The starting design is a nanobody set against a bacterial acyl-CoA thioester hydrolase, which it meets with all three CDR loops and part of its framework. Every structure and outcome here comes from computation, and none from measurement.

Target sequence: MTDTSTDLPGLDDFPARSRDKLRYGDTDRQGHVNNAVFSTLLETGRVELLYPGDGTTMSDEGAAWVIVRIELDLVGEITWPGSVDIGTRVAKVGRSSVTMQQGLFQDGRAVARATTVIVQMDDKTRGSRPLSEELAERFRALQG

Starting nanobody: EVQLVESGGGLVQAGGSLRLSCVASGISLSGRFLAWYRQPPGNERDWVATISPRGPTYADSVKGRFTVSRDNAKNTLYLQMNSLEPEDTATYYCWDFSERIWGQGTLVTVSS

Here is the predicted structure of the unmutated complex.
Amino acid sequence: MTDTSTDLPGLDDFPARSRDKLRYGDTDRQGHVNNAVFSTLLETGRVELLYPGDGTTMSDEGAAWVIVRIELDLVGEITWPGSVDIGTRVAKVGRSSVTMQQGLFQDGRAVARATTVIVQMDDKTRGSRPLSEELAERFRALQG
Amino acid sequence: EVQLVESGGGLVQAGGSLRLSCVASGISLSGRFLAWYRQPPGNERDWVATISPRGPTYADSVKGRFTVSRDNAKNTLYLQMNSLEPEDTATYYCWDFSERIWGQGTLVTVSS
């Protein structure tokens, strides 16, 4: 079997970083983290990029983000106890969409990678809405 | 311990200029994605500018008047503010995307 994990981005390749501490409840009886937790950890990274938490947001007025695609590669196991580092970067800025790339790392070892496409949706029309030029430039600044 | 410390704020007349500094300790600013935000009195914190390895980007309200830069030797992020207007009155904060930390802020007051 050819191991292609050596081509994976390292945590330092991600400009935006988050960290979550694992809970015993995240594990099965053998100490392995359930696959659903990978998605939760990735969500933390995306949310912390989009909504930094001090009244600032990366969104246009009257719009919201919707996920339209997630690709997830599970490349290693996460074990309890410990923490998981989460890297997030912008890969592509579309007209109404942003493609994000993410990695999960435990103790420096890549355990997952993901590509997520989010779309800006107008709150009233519920249709896709082009990013303002200002917002698009904010995301382009975060391309790694 | 990682810290960001802003300085350089003060009172300035409209049309004037001011340079803000954000000195980092505990991390190197080289190659990092960094931003300036501002919080006008009684208002939410607004994005001002971001600097990354791809270069700077600016909010529409400050384009052409403000310049963000970094000096890796001094481990310092700068915001050069020219042609200041009373609407630029705010507390200015620097932000680091990887450590997810804010500085304490520095107050800029622009009088008419």
């Amino acid at each position: 079997m050819t191991d292609t994990s050596t081509d994976l981005p390292g945590l330092d390749d991600f400009p935006a970083r988050s960290r979550d501490k694992l809970r015993y409840g995240d594990t099965d009886r053998q100490g392995h983290v359930n696959n659903a937790v990978f998605s939760t950890l990735l969500e933390t990274g995306r949310v912390e990029l989009l909504y930094p938490g001090d009244g600032t947001t990366m969104s246009d007025e009257g719009a919201a983000w919707v996920i339209v695609r997630i690709e997830l590669d599970l490349v290693g196991e996460i074990t309890w106890p410990g923490s998981v580092d989460i890297g997030t970067r912008v890969a592509k800025v579309g007209r109404s969409s942003v493609t994000m790339q993410q990695g999960l790392f435990q103790d420096g070892r890549a355990v997952a990678r993901a590509t997520t496409v989010i779309v800006q949706m107008d709150d009233k029309t519920r249709g896709s809405r082009p990013l303002s030029e200002e917002l698009a430039e904010r995301f382009r600044a975060l391309q790694g | 311990e990682v810290q960001l410390v802003e300085s350089g704020g003060g009172l300035v007349q409209a049309g004037g200029s001011l340079r803000l500094s954000c000195v980092a300790s505990g991390i190197s600013l080289s190659g990092r994605f960094l931003a300036w935000y501002r919080q006008p009195p009684g208002n939410e914190r607004d994005w001002v500018a971001t600097i990354s390895p791809r270069g700077p980007t600016y909010a529409d309200s400050v384009k052409g008047r403000f310049t963000v830069s970094r000096d890796n030797a001094k481990n310092t992020l700068y915001l050069q503010m020219n042609s200041l207007e009373p609407e630029d009155t705010a507390t200015y904060y620097c932000w680091d995307f990887s450590e997810r930390i804010w500085g304490q802020g520095t107050l800029v007051t622009v009088s008419s």

Numbering runs sequentially along each chain, not by an antibody scheme. The binder's Phe33 and Phe97 rest on the target's Leu142, while CDR2 gathers around target Ala141. In CDR3, Ser98 forms a backbone hydrogen bond with target Pro15, and Arg100 forms a salt bridge with target Glu48. From the framework, Tyr37 hydrogen-bonds to target Arg138, Arg45 pairs with target Asp54, and Trp47 lies against target Glu134 and Arg138. This design is the first template, the best design so far, on which each trial is built and against which it is judged.

Trial 1 carries G55R and F97Y, and is predicted to bind far less well than the template. Binder Gly55 has no lasting contact to lose, whereas Phe97 leans on target Leu142. The swaps add a bulky cation and a ring hydroxyl, but the variant has no reliable pose to show which matters.

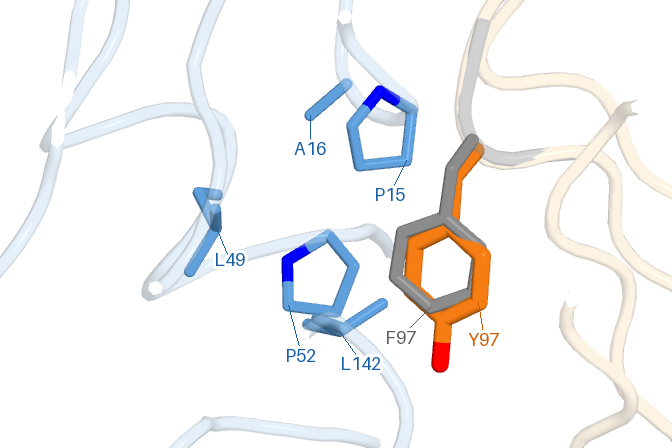
F97Y near target Pro15, Ala16 and Leu142, with the old side chain gray, the new one orange and target residues blue. The close-ups each come from a single predicted structure, whose polar contacts are dashed; the discussion ignores those that don't recur across predictions.

Trial 2 tries S52A; modelled binding drops sharply. The binder's Ser52 hydrogen-bonds to the backbone of target Ala141, and alanine lacks the hydroxyl to do so. That loss is a plausible cause, although the variant cannot be placed with confidence.

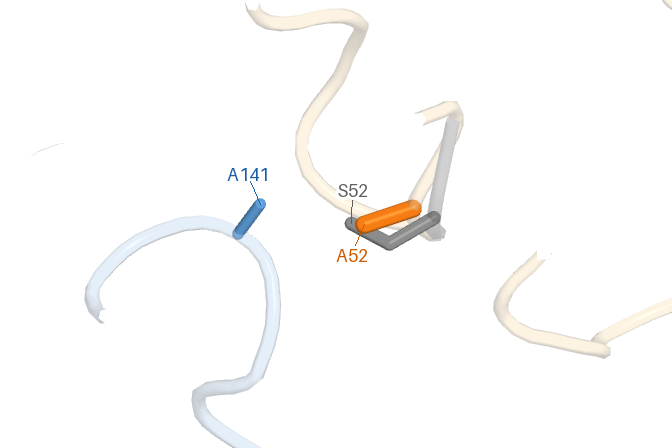
S52A beside target Ala141, with the variant laid onto the template's pose.

Trial 3, with R54E and R100N, has a much lower predicted affinity than the template. Binder Arg54 rests on target Gln143, and Arg100 holds target Glu48 by both side chain and backbone. No dependable pose emerges after the swaps. Trading two positive charges for an acid and a short amide may suit this partly acidic site poorly.

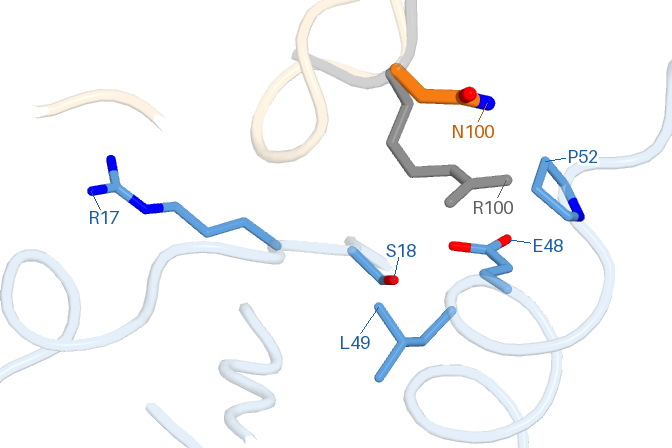
R100N laid onto the template's pose, near target Arg17, Ser18 and Glu48.

Trial 4 sets R54K and T57V against the template, and the variant is expected to bind tighter. Binder Lys54 only grazes target Gln143, where arginine sat snugly, and Val57 keeps threonine's contact with target Ala141. A methyl in place of a hydroxyl may suit that nonpolar neighbour, though neither swap is tested alone. Both enter the template.

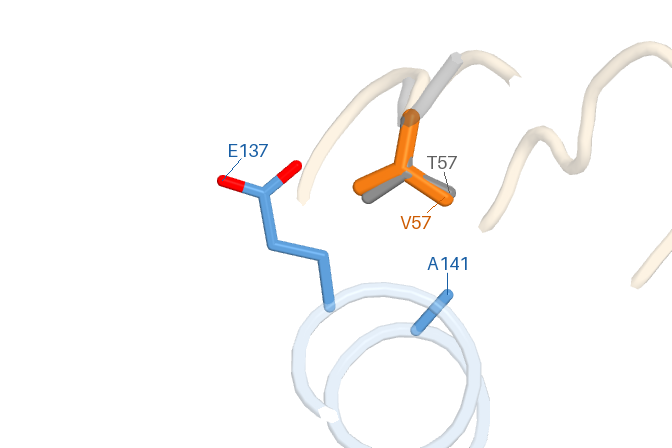
T57V beside target Glu137 and Ala141.

Trial 5 alters the binder by F33D and F97L, and its computed grip is greatly loosened. In the template, Phe33 covers target Pro15, Ala141 and Leu142, while Phe97 touches that same leucine and shares a backbone hydrogen bond with target Arg17. The variant finds no convincing position. Burying a charge in this nonpolar patch is probably costly, and losing both rings may add to the cost.

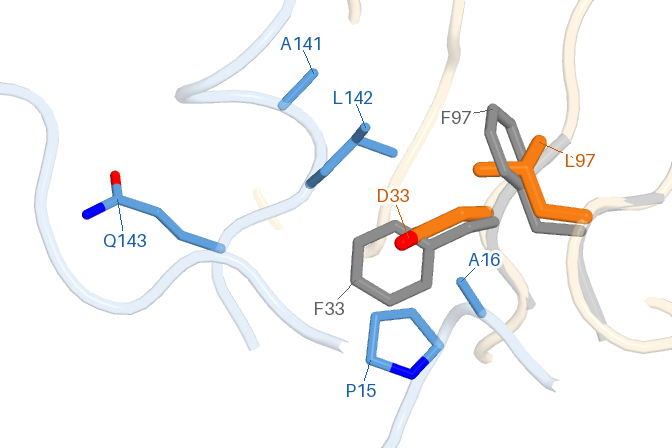
F33D and F97L laid onto the template's pose, near target Pro15, Ala141 and Leu142.

Carrying S52F and R100K, the binder of trial 6 falls far short of the template in predicted binding. The template's Ser52 now only brushes target Ala141, while Arg100 still holds target Glu48. Phenylalanine may be too large, and lysine keeps arginine's charge without its flat array of hydrogen-bond donors. With the pose uncertain, both explanations remain guesses.

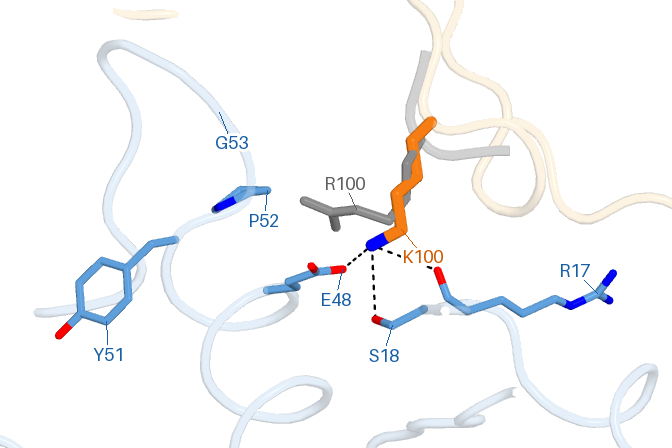
R100K near target Arg17, Glu48 and Pro52.

Trial 7 tries S52V; binding falls steeply in the prediction. Binder Ser52 has just a light touch on target Ala141, and the variant yields no trustworthy pose, so contacts explain little. Since alanine also fares badly, the position may need serine's small, polar side chain, perhaps to shape CDR2.

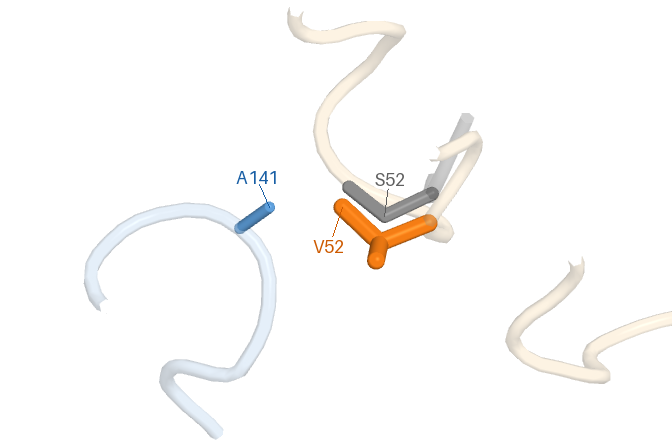
S52V next to target Ala141.

For trial 8, with F97Y and R100G, computed affinity is far lower than the template's. Binder Tyr97 keeps the contact with target Leu142 and adds Ala16, but lacks the backbone bond to Arg17. Binder Gly100 gives up the salt bridge, hydrogen bond and packing with target Glu48. That looks like the larger loss, although this pair cannot establish it.

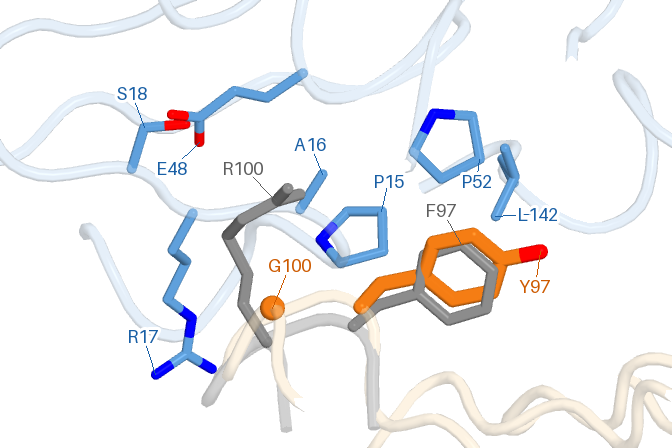
F97Y and R100G among target Ala16, Arg17, Glu48 and Leu142.

Trial 9 compares S98A with the template, and the variant is predicted to bind tighter. Like serine, binder Ala98 bonds through its backbone to target Pro15 and lies against Arg17. Next door, binder Phe97 gains contact with target Ala16. The hydroxyl appears dispensable, and removing it may let CDR3 settle closer. S98A is carried forward.

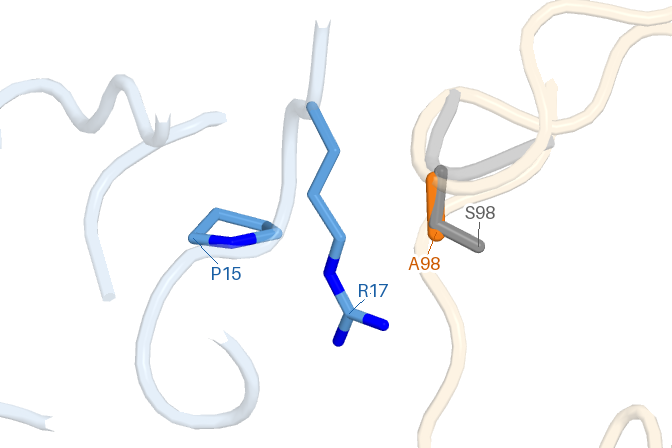
S98A beside target Pro15 and Arg17.

Trial 10 introduces T50G and F97Y, and the modelled grip loosens. Binder Gly50 scarcely reaches target Ala141, on which threonine rested. Tyr97 of the binder stays on target Leu142 but exchanges Ala16 for Pro15 and loses the backbone bond to Arg17. The hydrogen bond from binder Tyr37 to target Arg138 also goes, along with some packing elsewhere, suggesting a wider shift.

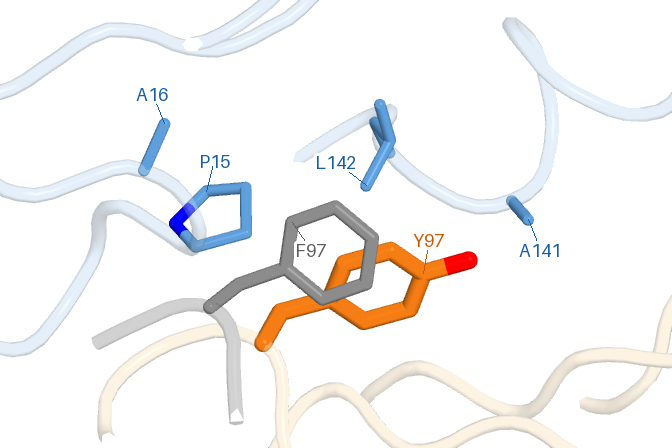
F97Y among target Pro15, Ala16, Ala141 and Leu142.

The binder of trial 11 carries R100I and is expected to underperform the template by a wide margin. The template's Arg100 lies along target Arg17 and Ser18 as well as pairing with Glu48. Isoleucine offers neither charge nor side-chain hydrogen bonds, and the variant has no well-defined placement. Nonpolar bulk alone seems insufficient here.

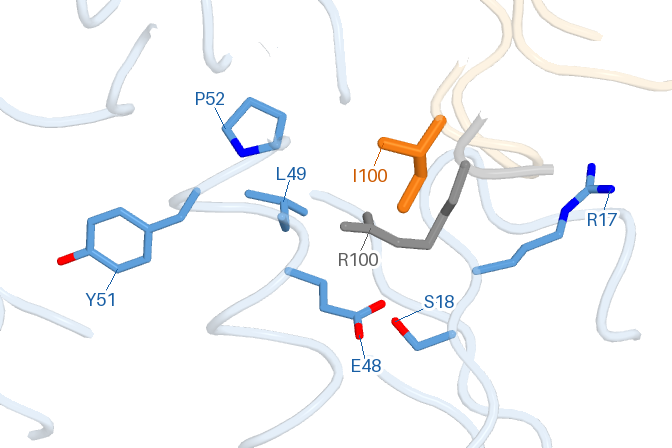
R100I near target Arg17, Ser18 and Glu48.

Trial 12 tries F33V with F97Y; predicted binding rises. Binder Val33 retains the ring's contacts with target Pro15 and Leu142, and Tyr97 preserves the packing on target Ala16 and Leu142 and the backbone bond to Arg17. Binder Val57 loses touch with target Ala141, so the contacts do not explain the gain. Perhaps the smaller valine makes room for tyrosine, which has so far appeared only in losing pairs. Both swaps join the template.

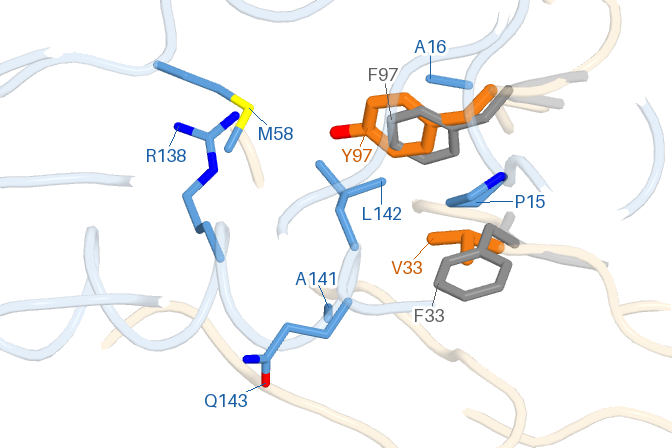
F33V and F97Y among target Pro15, Ala16, Met58 and Leu142.

Trial 13, with V33D and Y97M, has far lower modelled affinity than the template. Binder Asp33 keeps target Leu142 but loses Pro15. Binder Met97 touches target Pro15, Ala16 and Leu142, yet lacks the backbone bond to Arg17. New hydrogen bonds elsewhere, including one from binder Ser52 to target Ala141, do not make up the difference. As in trial 5, a carboxylate on nonpolar surface and a missing ring are both suspects.

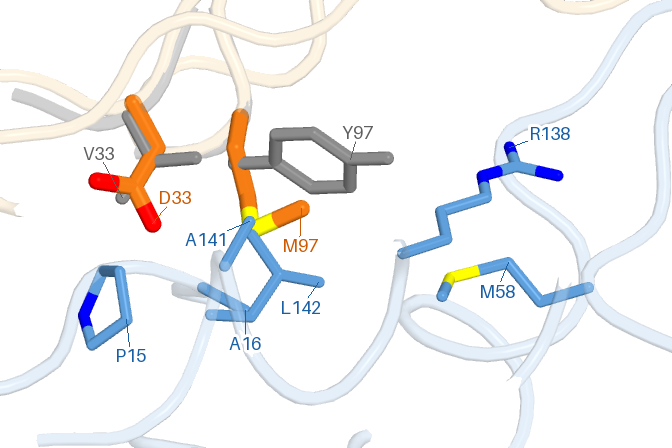
V33D and Y97M among target Pro15, Ala16, Ala141 and Leu142.

Trial 14 puts R100G alone against the template, and the variant is computed to bind much more weakly. Binder Arg100 engages target Arg17 and Glu48, whereas glycine makes no persistent contact. This isolates a swap from trial 8 and supports reading the arginine as an anchor.

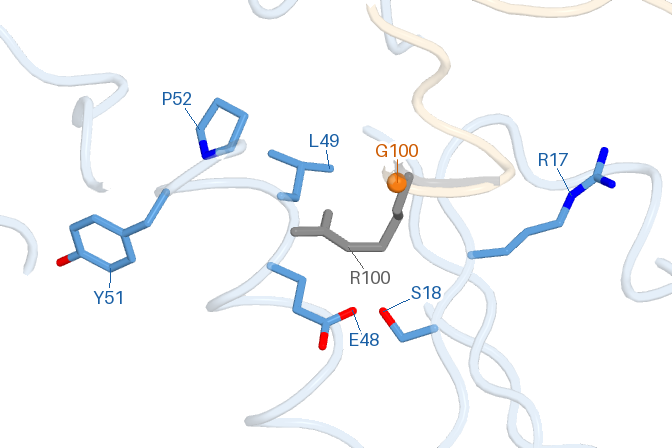
R100G near target Arg17, Ser18 and Glu48.

Trial 15 alters the binder by T50P and Y97F, and its predicted grip slackens greatly. Binder Pro50 still meets target Ala141, but Phe97 keeps only target Leu142, losing Ala16 and the bond to Arg17. As in trial 10, binder Tyr37 loses its hydrogen bond to target Arg138. Proline may distort the binder's strand, or the tyrosine hydroxyl may matter; the pair leaves this open.

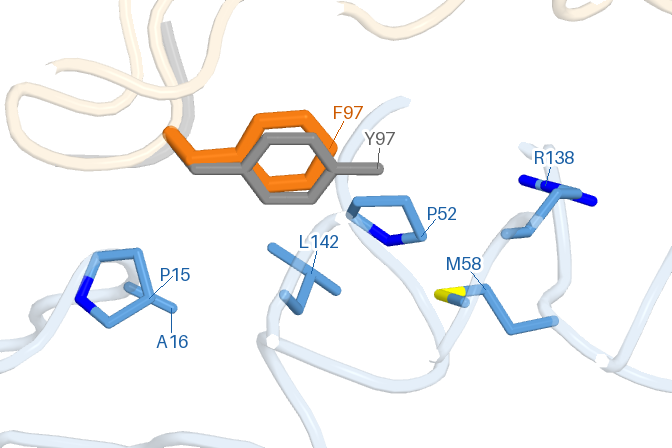
Y97F among target Ala16, Met58, Arg138 and Leu142.

With W95L and R100N, the binder of trial 16 trails the template badly in computed binding. Binder Leu95 hardly reaches target Pro52, which tryptophan covered, although binder Trp102 picks up contacts there. Binder Asn100 hydrogen-bonds to target Glu48 but forms no salt bridge and leaves target Arg17. A neutral hydrogen bond is probably a poor substitute, though the smaller leucine may share the blame.

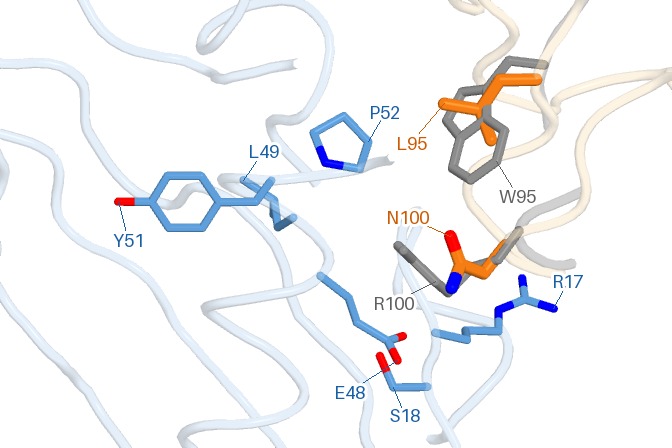
W95L and R100N near target Arg17, Glu48 and Pro52.

Trial 17 tries S52D and V57S; modelled binding drops. Binder Asp52 sits against target Ala141, as serine does in the current template, while Ser57 only skims target Glu137 and Ala141, where valine pressed on the glutamate. Thinner packing, or an added acid near that glutamate, could be responsible.

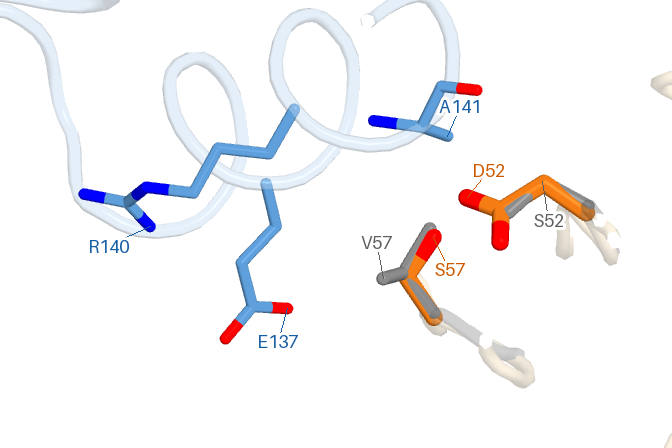
S52D and V57S beside target Glu137, Arg140 and Ala141.

The best design overall is that of trial 12, which carries F33V, R54K, T57V, F97Y and S98A. It is predicted to bind far better than the start, with a confidently modelled interface.

Final nanobody: EVQLVESGGGLVQAGGSLRLSCVASGISLSGRVLAWYRQPPGNERDWVATISPKGPVYADSVKGRFTVSRDNAKNTLYLQMNSLEPEDTATYYCWDYAERIWGQGTLVTVSS

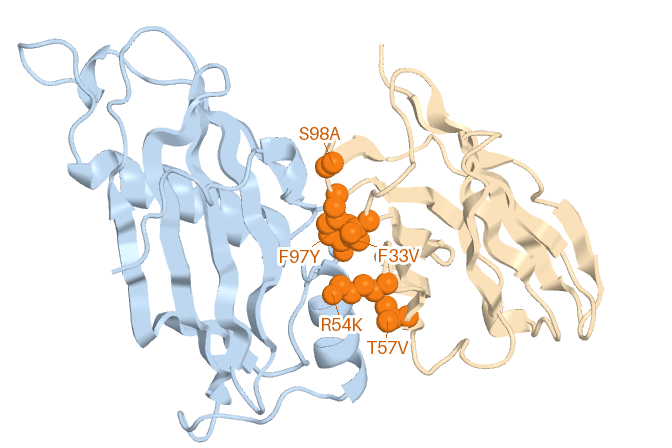
The whole final complex, with the target pale blue, the binder pale orange and side chains that differ from the start as orange spheres.

Against this target, the predictions favor arginine at binder position 100, long enough to lie along target Arg17 and charged to pair with Glu48. Every variant that replaces it fares far worse. For the nonpolar patch of target Pro15, Ala16 and Leu142, they favor a hydrophobic residue at binder position 33 and an aromatic one at 97, best as valine with tyrosine. Alanine suits position 98, where CDR3 meets the target backbone to backbone.

Near target Glu137 and Ala141, the preferred CDR2 keeps Thr50 and Ser52 and takes Lys54 with Val57. The binder's Tyr37, Arg45 and Trp47 support the interface at both start and finish, though no swap tests them. The predictions argue most directly against losing the binder's Arg100 or making its position 52 nonpolar. On the weaker evidence of paired swaps, they also discourage aspartate at 33, glycine or proline at 50, and shrinking Trp95.